The target is imidazole glycerol phosphate synthase subunit HisH from Nisaea.

Target sequence: MSAPRVTVLDFGIGNLYSVCRAVEKSGASVELVDKCPRADQVERLLLPGVGAFAKCLDAMRRYGAVDLAREFALTGRPLLGICVGMQALFEIGEEFGEHQGIGLIAGRVKQLQPAAGNNAFKLPHIGWAPLECPRPGRWGSSPLRSVKPGEFAYFVHSYHGLPDDPEAVLATTTYDGTKVTAAVIKENVTGVQFHPERSGPVGLKIMESFVHS

Starting minibinder: MSENLKEFFKILEEIKEIDKEDFEKLFPKKFRELFKVFSKVSNEKEVELFISIMDQLVDLYNDNFL

Here is the predicted structure of the unmutated complex.
Amino acid sequence: MSAPRVTVLDFGIGNLYSVCRAVEKSGASVELVDKCPRADQVERLLLPGVGAFAKCLDAMRRYGAVDLAREFALTGRPLLGICVGMQALFEIGEEFGEHQGIGLIAGRVKQLQPAAGNNAFKLPHIGWAPLECPRPGRWGSSPLRSVKPGEFAYFVHSYHGLPDDPEAVLATTTYDGTKVTAAVIKENVTGVQFHPERSGPVGLKIMESFVHS
Amino acid sequence: MSENLKEFFKILEEIKEIDKEDFEKLFPKKFRELFKVFSKVSNEKEVELFISIMDQLVDLYNDNFL
């Protein structure tokens, strides 16, 4: 039996070393590509974080990755977006104006806002935060199936996704009184705002579940 | 040295003293304490220093698992 294969998109931005190492540590081979293959040639697709929303989407369009992601999602095979790659799954991002995303998840990416009366709110959100399951049982059929609610993942971001459909919210956390979308899911498409490749053993459990899904 | 800087380095020393057997469990909790100090800081030099140190700690932590 050959190992699972994960296609990782590389457009020259983001921290791909840790992502590729986490995939390999999870028992899969990495196909690191700077030219998009056809969707029928991809077993598992990973969209890593890549700078500001608009720049990420411009790069993806230039290399045909928006079309690849849309076509791949229709195959039912696993797709994982990480950090800005999760944000790219949305219809619209608001970082530095309104920009169109891939549109696999209805909703918008907006800047984190302080809770009422919080005058000390600071961005970016940096650090380990506990993952909470807002819809009991939903993690069992997802890449979070080996994670227990309350386990910690590493976040570094100023924006988060707000799905139109609350059932798309797979995980949440709280940052200084503000509710944060930590993960989203729609069928075979999963996005995580945190960095599983930088989250230690909890993140590796998530990567392992993705690789073997 | 400011009070925030003193508190930050105190917690950093506590992280250095975590036993290997407890490191995986305790590091994220201690890192959260560092961030609480960072969240109080308005001095631009201290902000840049704290972010740099916190980012390096994250890389060192994760190199042990990759």

All structures and statements about binding here come from computation, not experiment.

The first step swaps the binder's R to N at position 32 and I to S at position 51, and predicted affinity rises sharply. R32, in helix 2, only grazes target W128 and F152, whereas N32 packs against W128 and hydrogen-bonds to its backbone. Position 51, in helix 3, gives up a marginal contact with target I126. The short amide reaching an exposed backbone is the likelier source of the gain, though neither swap is tested alone. Both enter the baseline.

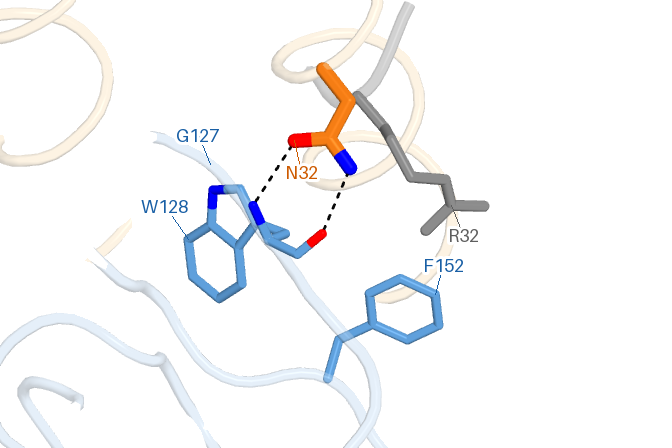
R to N at position 32 is shown near target G127, W128 and F152, with the old side chain gray, the new one orange and target residues blue. In every panel, a dashed line is a polar contact in that particular model; a bond that most other predictions lack is treated as absent in the text.

Swapping S to E at position 39 and F to Y at position 65 is predicted to be damaging. The backbone hydrogen bond from binder S39 to target K122 disappears, and E39 only brushes that lysine despite its opposite charge. Y65 keeps the packing on target G200 and P201, so the visible loss lies in helix 2. The baseline stands.

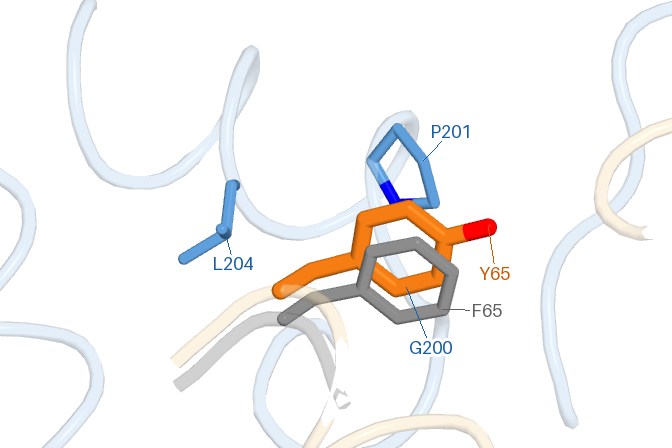
F to Y at position 65 is shown with target G200, P201 and L204.

With N to S at position 32 and L to M at position 66, predicted affinity falls. Serine, perhaps too short, loses the hydrogen bond to target W128. At the binder's C-terminus, M66 touches target R21 and K25 but gives up S18, A22, L204 and a backbone hydrogen bond to R21. Neither swap is kept.

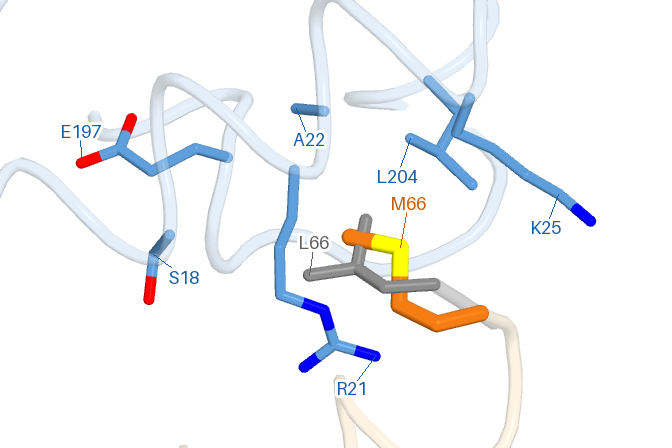
L to M at position 66 is shown with target S18, R21, A22, K25 and L204.

The next step, V to A at position 58 with L to D at position 66, is predicted to be severely damaging. Binder V58, in helix 3, packs on target Y154 and R198, while alanine reaches only Y154. D66 has no lasting contact. Both swaps remove nonpolar surface, a plausible cost, and both are discarded.

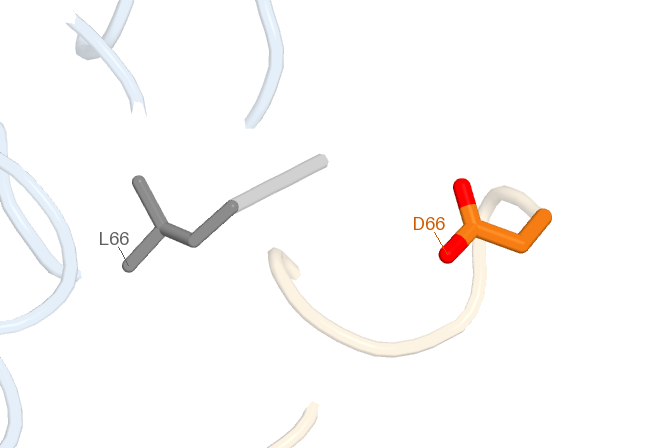
L to D at position 66 is shown with the old binder laid onto the new pose and no target residue close enough to draw.

Predicted affinity drops steeply on swapping P to W at position 28 and Y to L at position 61. In the baseline, both binder residues rest on target W128, and Y61 also meets G200. The variant cannot be placed reliably on the target, so contacts cannot explain the result. The baseline is retained.

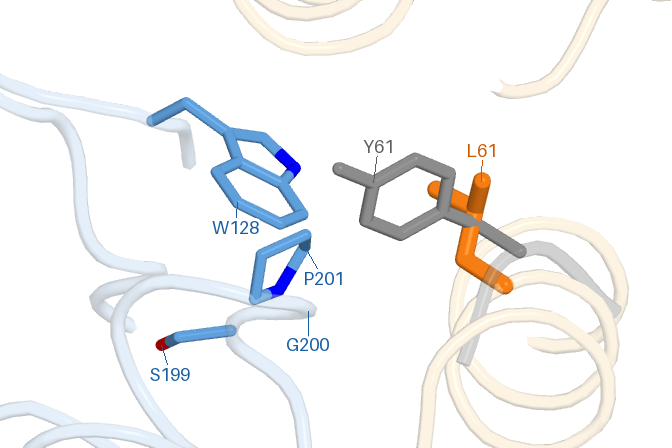
Y to L at position 61 is shown with target W128, S199, G200 and P201.

Combining F to V at position 27 with V to L at position 58 brings a large fall in predicted affinity. V27 loses target W128, while L58 gains it. Binder F31 also comes away from target I126, G127 and Y154, suggesting that helix 2 shifts. The pair is set aside.

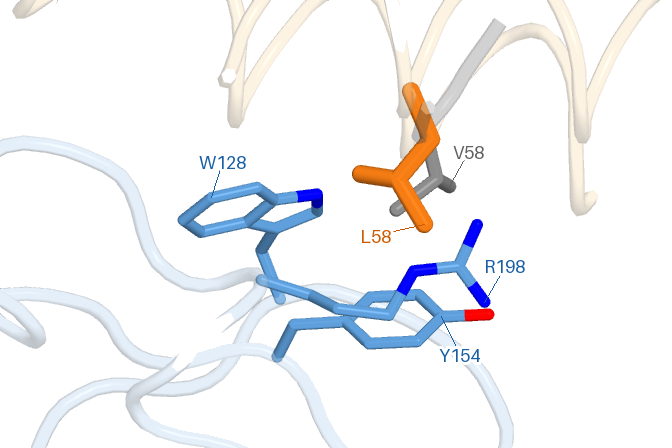
V to L at position 58 is shown with target W128, Y154 and R198.

Swapping F to N at position 35 and F to M at position 65 lowers predicted affinity. Binder N35 still touches target I126 and adds a hydrogen bond to its backbone, but binder F31 loses that residue. M65 keeps target P201 but not G200. The new bond may not make up for reduced nonpolar cover of I126, and the baseline is unchanged.

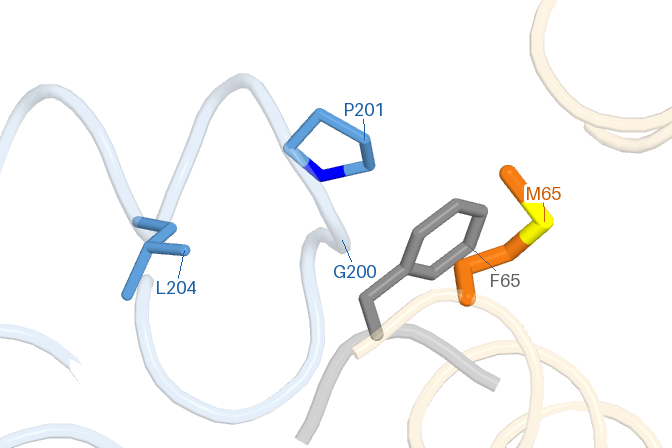
F to M at position 65 is shown with target G200, P201 and L204.

On its own, V to S at position 58 is predicted to be highly damaging. Serine hydrogen-bonds to target R198 but abandons the packing on Y154 and R198, and binder D55 and D59 lose their salt bridges to R198. This site appears to need nonpolar bulk more than a hydroxyl, and the swap is dropped.

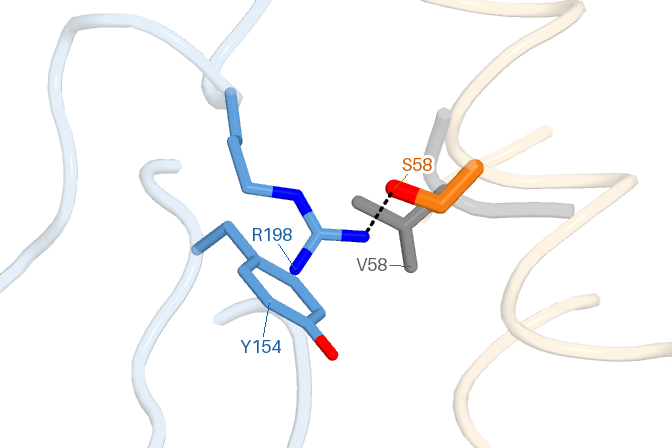
V to S at position 58 is shown with target Y154 and R198.

A single swap of F to W at position 31 is predicted to be advantageous. Tryptophan meets the same target residues, I126, G127, W128 and Y154, and its larger ring probably covers them more fully, especially over the glycine, which has no side chain. Binder P28 and K29 also gain target F152, while F65 and L66 shed some contacts. W31 joins the baseline.

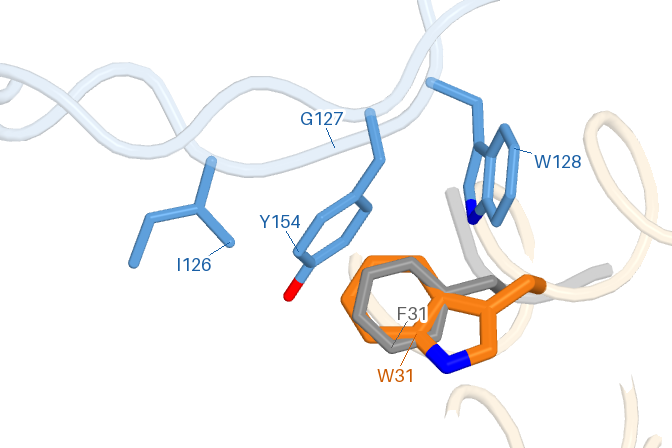
F to W at position 31 is shown with target I126, G127, W128 and Y154.

After W to V at position 31 and F to R at position 35, predicted affinity falls sharply. Of the patch that tryptophan covers, V31 retains only target W128. R35 still lies against target I126 but brings a charge to a hydrophobic surface. Losing both rings probably leaves this strand poorly covered, so the baseline keeps them.

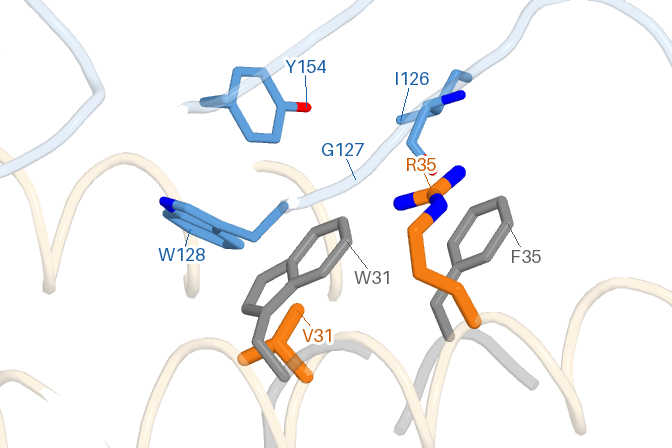
W to V at position 31 and F to R at position 35 are shown with target I126, G127, W128 and Y154.

Swapping P to F at position 28 and N to L at position 32 is predicted to do heavy damage. Binder F28 holds target W128 but loses F152. L32, whose side chain cannot hydrogen-bond, makes no stable contact. This again points to the value of the asparagine, although the paired swap prevents a firm assignment. Neither carries forward.

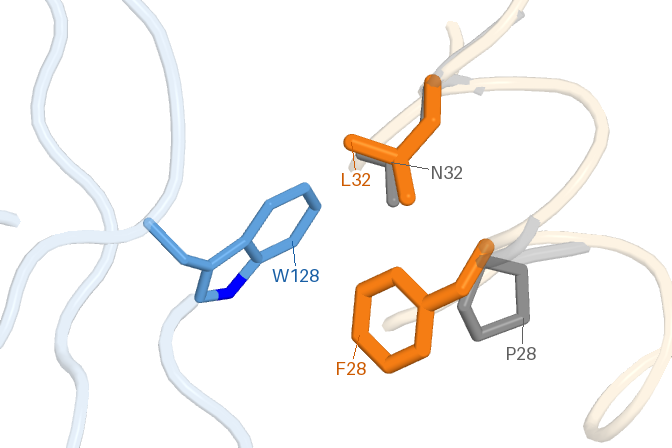
P to F at position 28 and N to L at position 32 are shown near target W128, with the old binder laid onto the new pose.

The step pairing F to L at position 65 with L to I at position 66 is predicted to be tolerated, with essentially no change. Position 65 leaves target P201, and position 66 leaves R21, K25 and L204, while binder V58 gains target W128 and binder N62 a backbone hydrogen bond to K25. The terminal contacts thus seem replaceable and may not account for the earlier falls. The baseline stays as it is.

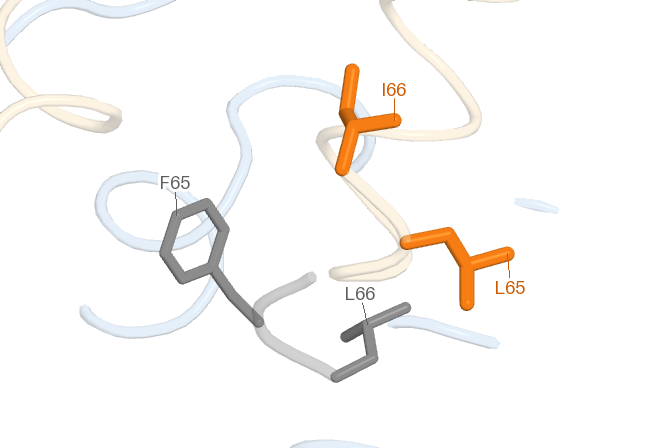
F to L at position 65 and L to I at position 66 are shown with the old binder laid onto the new pose and no target residue close enough to draw.

With N to D at position 62 and L to W at position 66, predicted affinity is much lower. Binder D62 hydrogen-bonds to the backbone of target S199 and G200, and W66 spreads over A22, K25, E197, G203 and L204, so contact loss does not explain the fall. Burying a charge near target E197 may be costly, as may the approach of binder E24 to target E151. Both swaps are rejected.

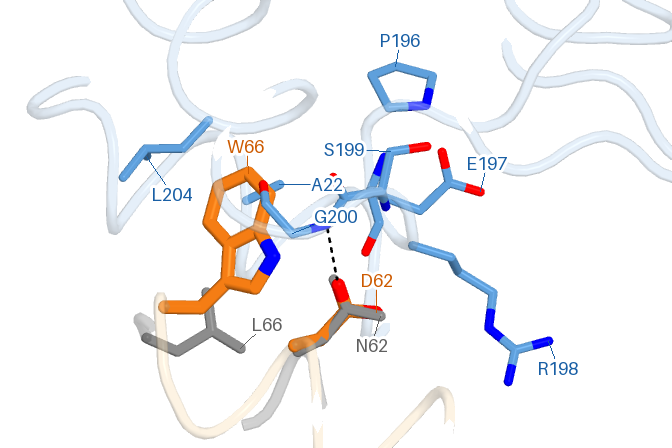
N to D at position 62 and L to W at position 66 are shown with target A22, E197, R198, S199, G200 and L204.

Predicted affinity rises with V to K at position 47 and V to L at position 58. Position 47, in helix 3, has no persistent target contact either way. L58 trades target R198 for W128 while keeping Y154, plausibly filling the space between those rings better. Binder F27 loses W128 and D55 its salt bridge, so neither contact looks essential. Leucine's earlier poor showing came with V27 and without W31, so its value may depend on context. Both swaps enter the baseline.

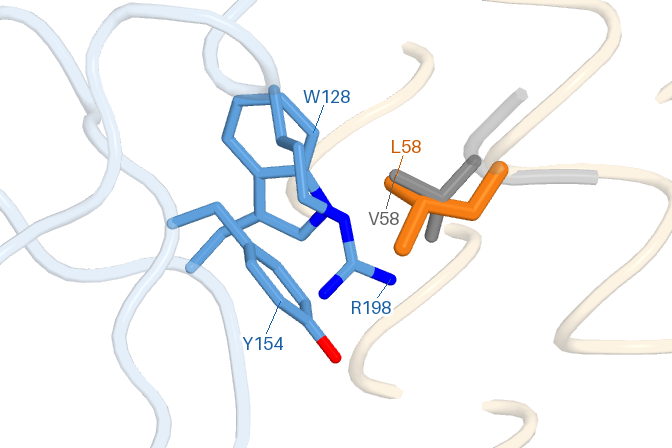
V to L at position 58 is shown with target W128, Y154 and R198.

Swapping N to H at position 62 and F to W at position 65 is predicted to be strongly damaging. Binder N62 hydrogen-bonds to the backbone of target R198, S199 and G200, whereas H62 bonds to that of E197 instead. W65 preserves the packing on target G200 and P201, making the lost bonds the likelier cause. The baseline holds.

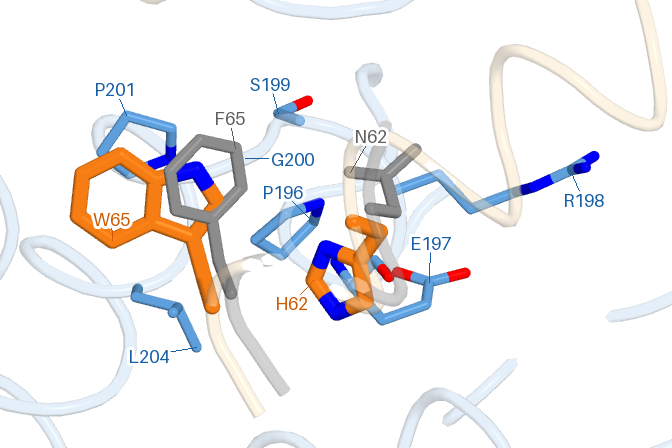
N to H at position 62 and F to W at position 65 are shown with target E197, R198, S199, G200 and P201.

The best design carries W31, N32, K47, S51 and L58, and its confidently modelled interface has far higher predicted affinity than the start.

Final sequence: MSENLKEFFKILEEIKEIDKEDFEKLFPKKWNELFKVFSKVSNEKEKELFSSIMDQLLDLYNDNFL

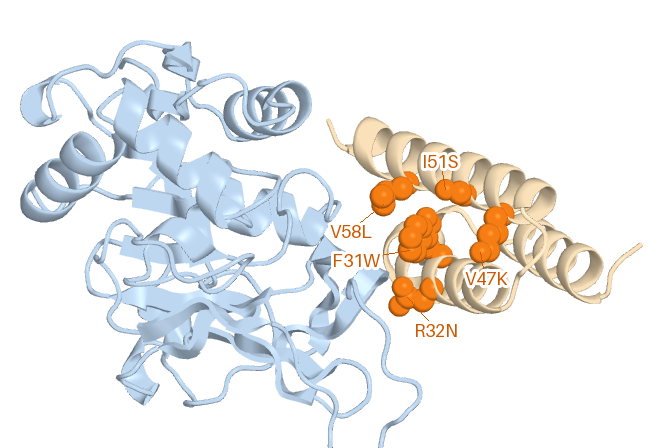
The final complex is shown with the target pale blue, the binder pale orange and side chains that differ from the start as orange spheres.

The predictions favor a binder that covers target I126, G127, W128 and Y154 with a large aromatic at position 31, best as tryptophan, and a medium aliphatic residue at position 58. P28, F35 and Y61 surround this core, though each is changed only in a paired swap. Short, neutral amides at positions 32 and 62 appear to suit the target backbone at W128 and at R198 to G200. Binder positions 65 and 66 look more forgiving, accepting leucine and isoleucine. The predictions argue against serine at position 58 and, less directly, against shrinking positions 31 or 58, placing polar or charged residues at 35, or replacing either asparagine.